Client: A phenylalanine, with its large aromatic ring, sits on a helix near the start of my target, sporulation initiation phosphotransferase F from the Rhizobium/Agrobacterium group. What would suit that surface?

The target is: MHEAGLTVLVVEDEPIIRFTLTDVLEEAGYTVLEASNVLEAVAIIGKVHTISAVVTDIDMPGGLSGIDLVHMLDTCQQHISVIVTSGGHAPDTLHLPADARFFSKPYHFDDIFFALRAGFAAKAKSASRKRLSRSGG

My starting nanobody is: QVQLVESGGGLVQPGGSLRLSCAASRSISSVAAVGWYRQAPGKERESVASHRSGRPTEYADSVKGRFTISRDNAKNTVYLQMNSLKPEDTAVYYCTTRDSDEPEPSWGQGTQVTVSS

The predicted pose of the binder on its target:
């Protein structure tokens, strides 16, 4: 099962990897936005308010690291589900937020699909609690 | 795993043109991502051109307007047309492809392009 119509931002500097992941996600029914670095990703997140998930590589060139992006999302955009990929790091050295999901390269696309569905379910459950709390109060 | 063989490199004068070819050992998906990278001596490998069907082609800023990637799916071949060549384009050029069912790209062994008067 896929989450048709949901928007995923893919952040990956390697065009061949980014193109392939984007196509596979679009074939699964997602709307996909692309960024090749953290600065582009931040600009897109500030402009497009319907992003439900970010899949980001952390091994990207530029002034900001993918880890900086992950922490910004955890702080400022908590409704967004985050999946992290890396070719050169172990997950315990990255100090990831507890609800971020991590995959080493090479990864299987099925793992990404499963992580996206699980993340969407968790965020939907959290949003439902917030709506009930607001109503009660 | 597909094997890729690049050809068409050589010595060319500044302002000249070359067309590189990359032959695949077996059929690759018409929707596979394809690309060209280059590596000059002592430098890191860099993306030059990347293409996937249905998406805008991406080029390095240093080659925009001069280089064109294309593919002929019937021949399992990817091309790089290089026009207005500069000495800075001197490098070994590598072809790469990645199908949607493969976790890693396939790479060729490279073809040398030398731009010198």
């Amino acid at each position: 099962m896929h989450e048709a119509g949901l928007t995923v931002l893919v952040v990956e500097d390697e065009p061949i990897i980014r193109f392939t992941l984007t196509d596979v996600l679009e074939e699964a029914g997602y709307t996909v936005l692309e960024a090749s670095n953290v600065l582009e990703a931040v600009a897109i997140i500030g402009k497009v308010h319907t992003i439900s998930a970010v899949v980001t590589d952390i091994d990207m060139p530029g002034g900001l690291s993918g880890i900086d992006l992950v922490h910004m999302l955890d702080t400022c955009q908590q409704h967004i589900s985050v999946i992290v990929t890396s070719g050169g790091h172990a997950p315990d050295t990255l100090h990831l937020p507890a609800d971020a999901r991590f995959f080493s390269k090479p990864y299987h696309f099925d793992d990404i699909f499963f992580a996206l569905r699980a993340g969407f379910a968790a965020k939907a459950k959290s949003a439902s609690r917030k709506r009930l709390s607001r109503s009660g109060g | 795993q597909v094997q890729l063989v690049e050809s068409g490199g050589g010595l060319v004068q500044p302002g000249g043109s070359l067309r590189l070819s990359c032959a695949a050992s077996r059929s690759i998906s018409s929707v596979a991502a394809v690309g060209w990278y280059r590596q000059a001596p002592g430098k890191e490998r860099e993306s030059v051109a990347s293409h996937r069907s249905g998406r805008p082609t991406e080029y390095a800023d240093s080659v925009k307007g001069r280089f064109t990637i294309s593919r002929d799916n019937a021949k399992n071949t990817v091309y790089l047309q290089m026009n207005s060549l500069k000495p800075e384009d001197t490098a070994v050029y590598y072809c790469t492809t990645r199908d949607s069912d493969e976790p890693e790209p396939s790479w060729g062994q490279g073809t040398q392009v030398t731009v010198s008067s």

Consultant: Every structure and binding effect here comes from computation, not experiment. Residues are numbered sequentially along each chain, without an antibody scheme. Mutations are always in the nanobody, and each step is compared with the baseline, the best design so far.

Client: The first step is V34→W + R52→F, in CDR1 and CDR2. The starting design has no reliable pose, so neither old residue has known contacts.

Consultant: The pair is predicted to be beneficial and becomes the baseline. A pose emerges, with F52 against target F19 and D23, and W34 just grazing target I16. An aromatic neighbor plausibly suits F19, but neither mutation can take the credit alone.

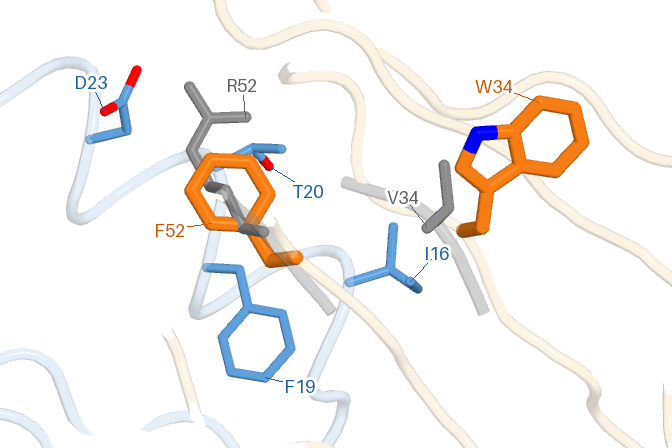
V34→W + R52→F near target I16, F19, T20 and D23, with old side chains gray, new ones orange and target residues blue. These views use one predicted model apiece and draw its polar contacts as dashes; the description keeps to bonds found in a majority of the models.

Client: What about S50→V? This CDR2 serine rests against target P15.

Consultant: It scores below the baseline and is dropped. The model cannot place this variant with confidence. Valine might seem a natural partner for proline, and the contacts do not explain why it falls short in this background.

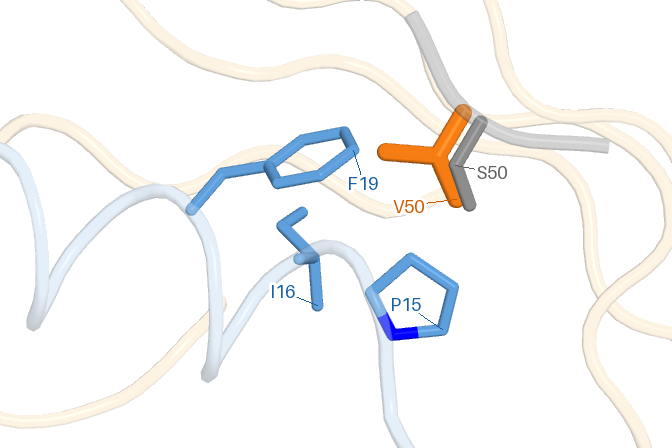
S50→V beside target P15, I16 and F19.

Client: And S50→P, replacing the same serine next to target P15?

Consultant: The calculation disfavors it, and the pose is again uncertain. Proline removes a backbone NH and restricts the chain, which may distort the start of CDR2.

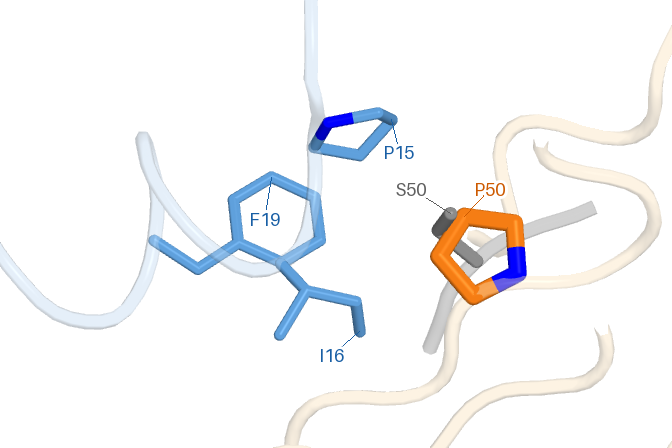
S50→P with target P15, I16 and F19.

Client: Next is R98→E + P103→F, in CDR3. R98 packs against target I16, I17, T20 and F109, hydrogen bonding to T20 and the I17 backbone. P103 only brushes target P106, Y107 and H108.

Consultant: This is predicted to be strongly deleterious, and no dependable pose remains. A negative charge may be unwelcome among those mostly hydrophobic residues, or replacing the proline may reshape the loop.

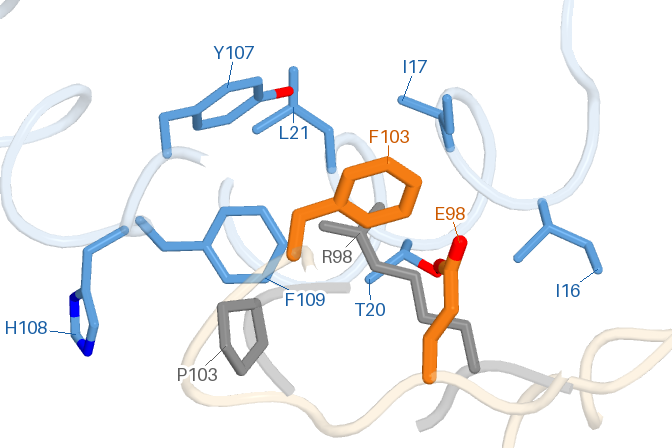
R98→E + P103→F near target I16, I17, T20, Y107, H108 and F109.

Client: How does R98→N + D101→M fare? R98 has those same contacts, and D101 lightly touches target F109.

Consultant: It is expected to hurt, so both residues stay as they were. The placement is unresolved. Asparagine may be too short to reach target T20, though the methionine could also be responsible.

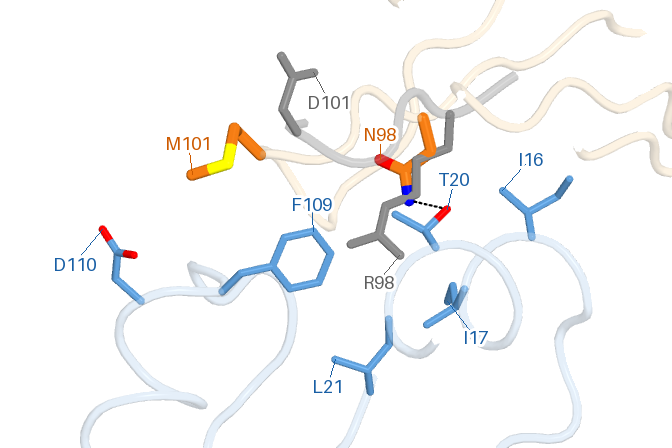
R98→N + D101→M near target I16, I17, T20 and F109.

Client: Then comes A33→L, where the CDR1 alanine lies against target I16.

Consultant: That scores far below the baseline, with no trustworthy pose. Leucine is chemically compatible with isoleucine, so size is the likelier problem: there may be room for little more than a methyl group.

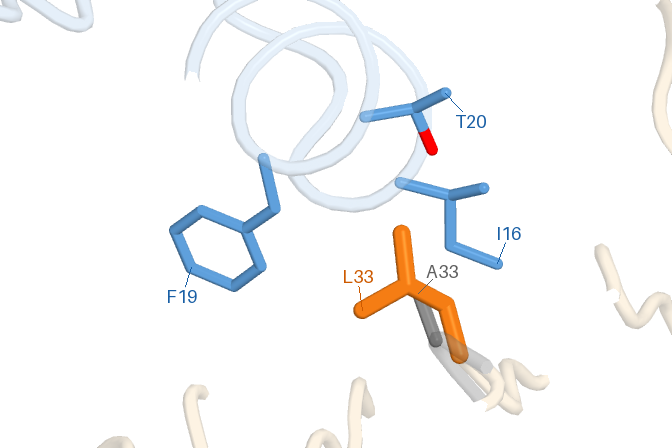
A33→L beside target I16, F19 and T20.

Client: What of S100→A + P103→A? In CDR3, S100 hydrogen bonds to target D23, while P103 skims the target's P106 to H108 loop.

Consultant: The calculation strongly disfavors the pair and finds no settled arrangement. Alanine lacks the hydroxyl for that bond, and losing proline may loosen CDR3. Either could contribute.

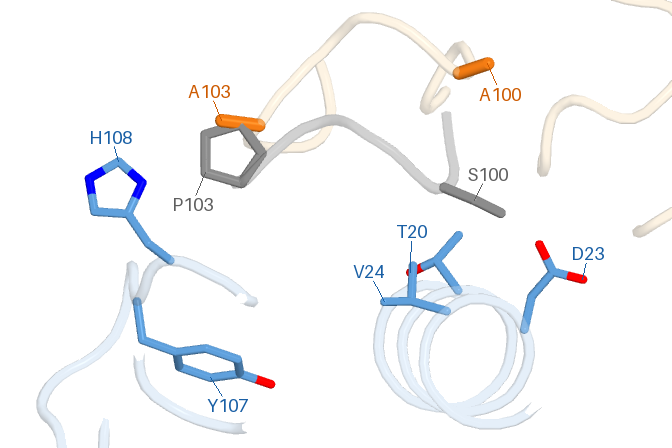
S100→A + P103→A, overlaid on the earlier design's pose, near target D23, Y107 and H108.

Client: G35→A adds one methyl group to a CDR1 glycine that has only marginal contact with target I16. What happens?

Consultant: It is expected to hurt badly, and the pose becomes unreliable. The methyl may crowd I16 or disturb the nanobody's own packing. The baseline keeps its glycine.

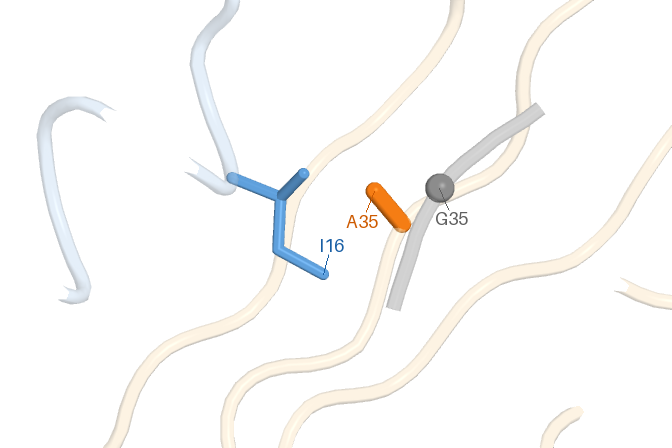
G35→A next to target I16.

Client: Now F52→M + E102→D. F52 lies against target F19 and D23, and E102 in CDR3 just reaches target F109.

Consultant: The calculation favors this pair, and both are carried forward. M52 keeps those neighbors and adds target T20, while D102 has no lasting target contact. Flexible methionine may follow the helix surface better than a rigid ring, although its effect is not isolated.

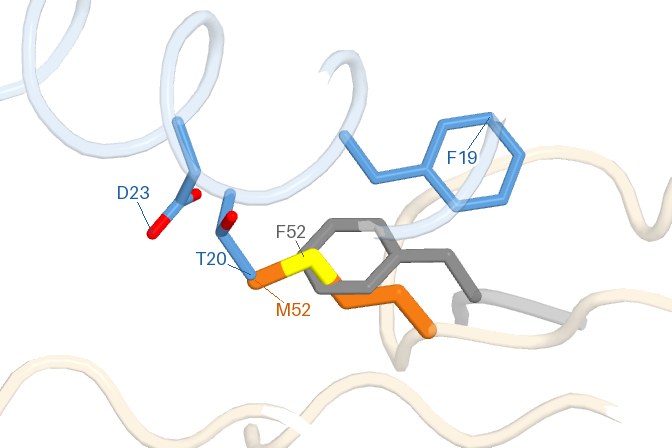
F52→M against target F19, T20 and D23.

Client: Consider E58→K + P105→A. E58 in CDR2 forms a salt bridge with target R18 and leans on target F19. P105 in CDR3 packs against target I17.

Consultant: The variant falls far below the baseline in the prediction and cannot be positioned reliably. Lysine would face R18 with a like charge, a plausible cause, but the lost proline contact may matter too.

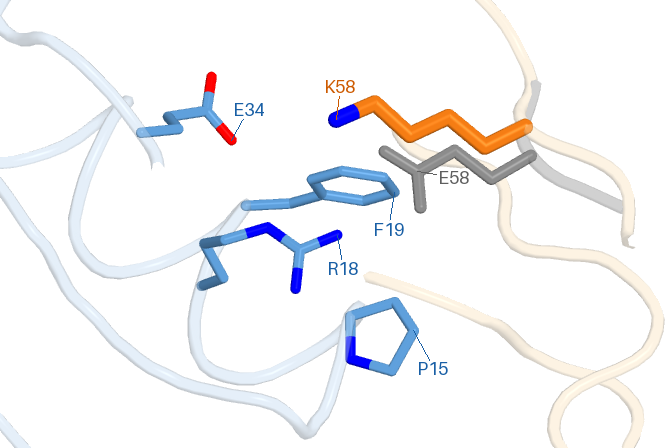
E58→K near target P15, R18 and F19.

Client: And R55→T + E104→P? R55 in CDR2 contacts target F19 and T22 and salt bridges to target E34. E104 in CDR3 grazes target P106.

Consultant: Together they are predicted to be strongly deleterious, leaving the pose in doubt. Threonine cannot keep the salt bridge, and a third consecutive proline may force CDR3 out of shape. This step cannot separate those explanations.

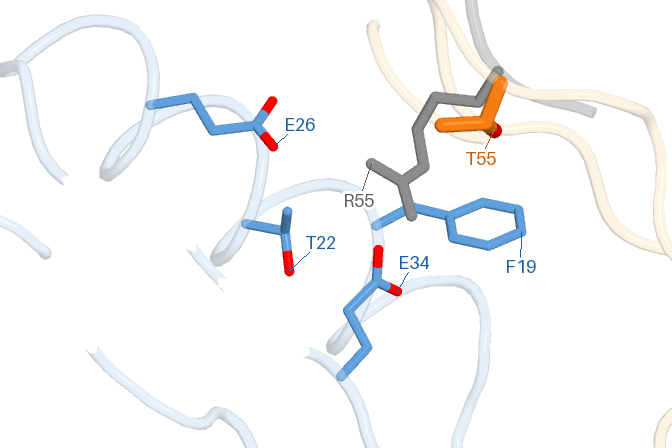
R55→T, overlaid on the earlier design's pose, near target F19, T22, E26 and E34.

Client: What about S100→W + E104→V? In the present baseline, S100 only skims target F109, as E104 does target P106.

Consultant: The pair is heavily disfavored by the calculation, with no convincing pose. Light contact need not mean spare room: tryptophan may be too bulky, or branched valine may alter the loop.

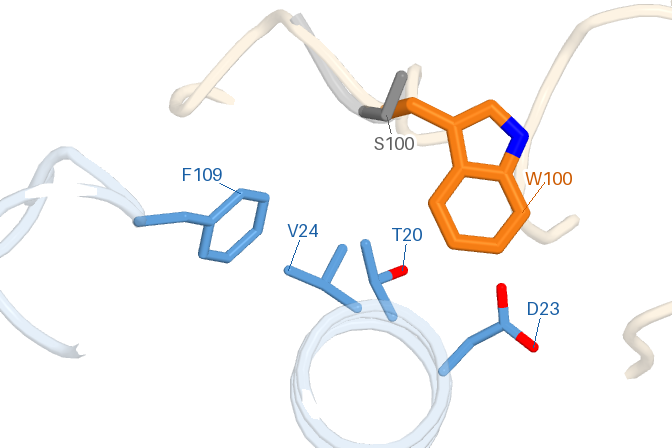
S100→W near target T20, D23, V24 and F109.

Client: Next, R98→Q alone. The arginine now touches target I16, T20 and F109, with a hydrogen bond to T20.

Consultant: This scores above the baseline and replaces it. Q98 still packs against T20 and hydrogen bonds to it, and nanobody P105 gains contact with target I16. Glutamine may offer the useful combination, being longer than asparagine and lacking the charge of arginine or glutamate.

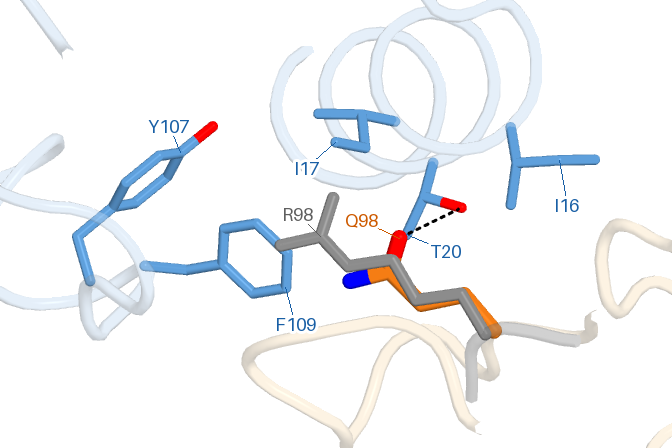
R98→Q among target I16, I17, T20 and F109.

Client: M52→R restores the original residue, replacing a methionine that now rests on target F19 and D23. How does it compare?

Consultant: It is predicted to be neutral, so M52 stays. R52 contacts target F19 and salt bridges to target E34. Nanobody R55 leaves F19 and pairs with target E26, while nanobody A33 gains contact with F19. The two arginines seem to trade partners without net benefit.

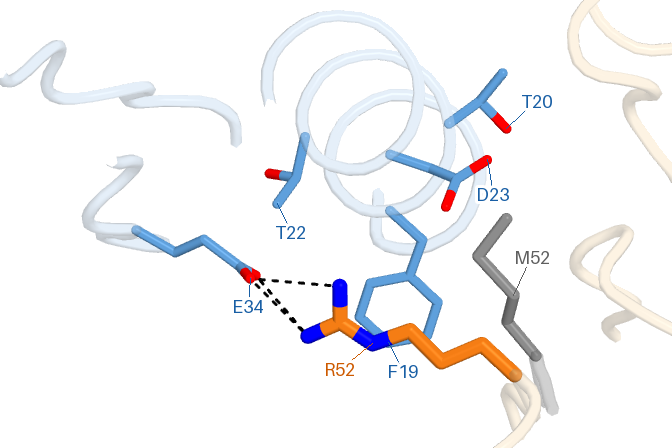
M52→R near target F19, D23 and E34.

Client: Now S50→V + D99→E. S50 still sits against target P15, and D99 in CDR3 has slight contact with target T20.

Consultant: The combination is expected to help and becomes the baseline. V50 reaches target P15, I16 and F19, while E99 still only brushes T20. Nanobody Y37 and T96 gain contact with target I16, and nanobody E58 with target P15. Valine appears to fill a hydrophobic patch, yet it was disfavored earlier, so any benefit probably depends on E99 or the mutations adopted since.

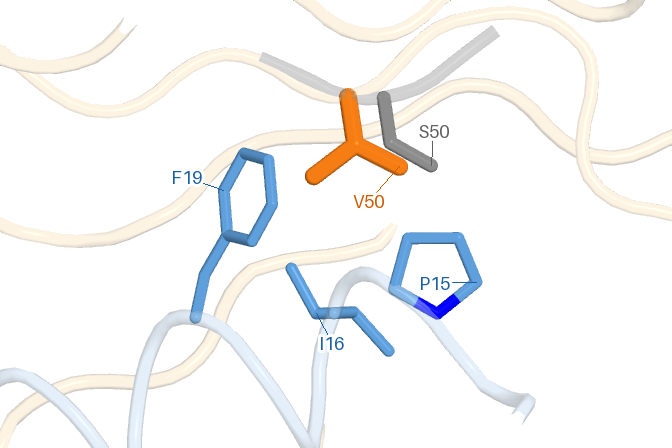
S50→V against target P15, I16 and F19.

Client: What happens with M52→R + R55→G? M52 contacts target F19 and D23, while R55 contacts target F19 and salt bridges to target E34.

Consultant: The pair is favored by the calculation, and both are kept. R52 lies along target F19, T22 and D23, forming salt bridges with D23 and E26. G55 makes no stable target contact. Nanobody A32 gains target T20 and D23, and nanobody Q98 gains target I16, which A33 loses. Since M52→R alone was neutral on the previous baseline, removing R55 may free these acidic residues for R52.

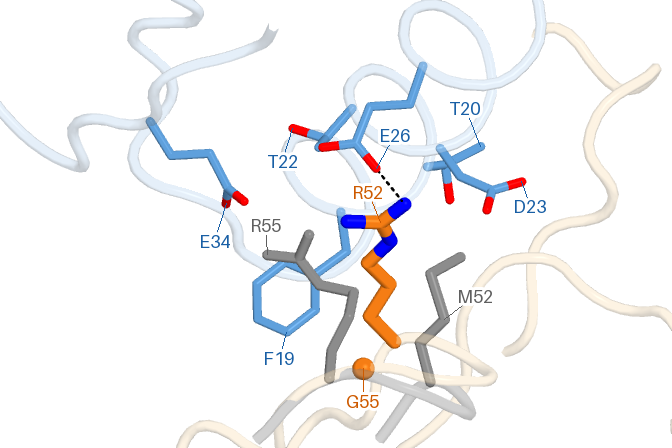
M52→R + R55→G near target F19, T22, D23, E26 and E34.

Client: And R52→N + E104→P? R52 has the contacts you just described, and E104 now packs against target P106.

Consultant: That is predicted to be strongly deleterious and is discarded. No clear pose survives. Short, neutral asparagine cannot form the salt bridges, but E104→P also appeared in an earlier disfavored pair, so the proline may share the blame.

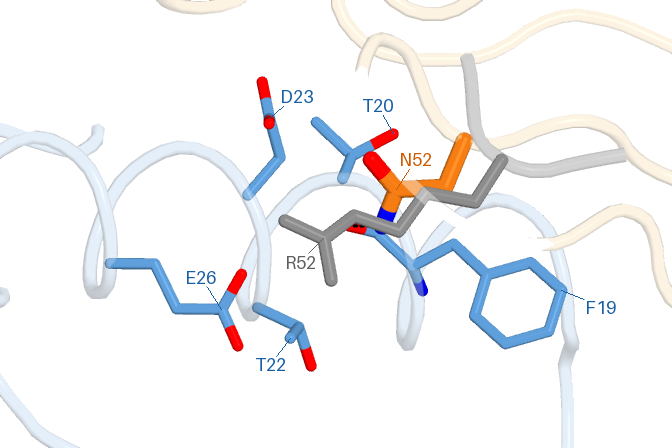
R52→N near target F19, T22, D23 and E26.

Client: Which design is best overall?

Consultant: The baseline reached with M52→R + R55→G. It scores far above the start and has a confidently predicted interface. Its net mutations are V34→W + S50→V + R55→G + R98→Q + D99→E + E102→D, with position 52 back at arginine.

Its sequence is: QVQLVESGGGLVQPGGSLRLSCAASRSISSVAAWGWYRQAPGKERESVAVHRSGGPTEYADSVKGRFTISRDNAKNTVYLQMNSLKPEDTAVYYCTTQESDDPEPSWGQGTQVTVSS

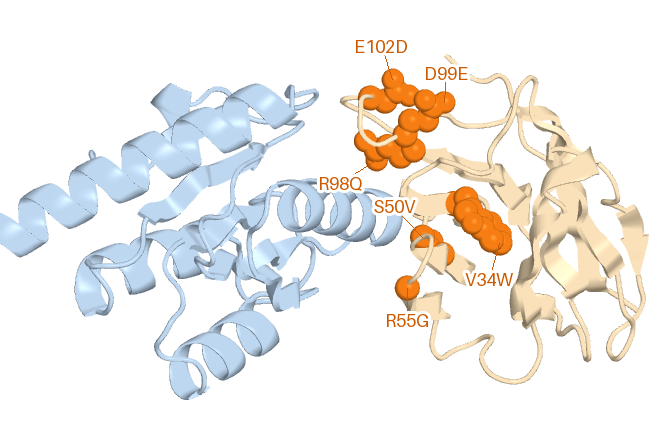
The final complex, with the target pale blue, the nanobody pale orange and side chains that differ from the start as orange spheres.

Client: So what does this target want from a binder?

Consultant: The predictions favor close packing around target P15, I16 and F19. Nanobody V50 touches all three. Around it, framework S47 meets P15, P56 meets F19, and T96, P105 and framework Y37 surround I16, with Y37 also hydrogen bonding to its backbone.

They also favor matched polar partners: neutral Q98 hydrogen bonding to target T20, acidic E58 facing target R18, and long, positive R52 bridging target D23 and E26, with glycine at nanobody position 55. Nanobody A32 rests on target T20 and D23, while P103 and E104 cover target P106. Both V50 and R52 are favored only in particular combinations.

The clearest things to avoid, from single mutations, are larger side chains at nanobody positions 33 and 35 and proline at 50. Paired mutations suggest more tentatively that the predictions disfavor a positive charge at 58, a negative or short residue at 98, bulk at 100, and removing or adding prolines at 103 to 105.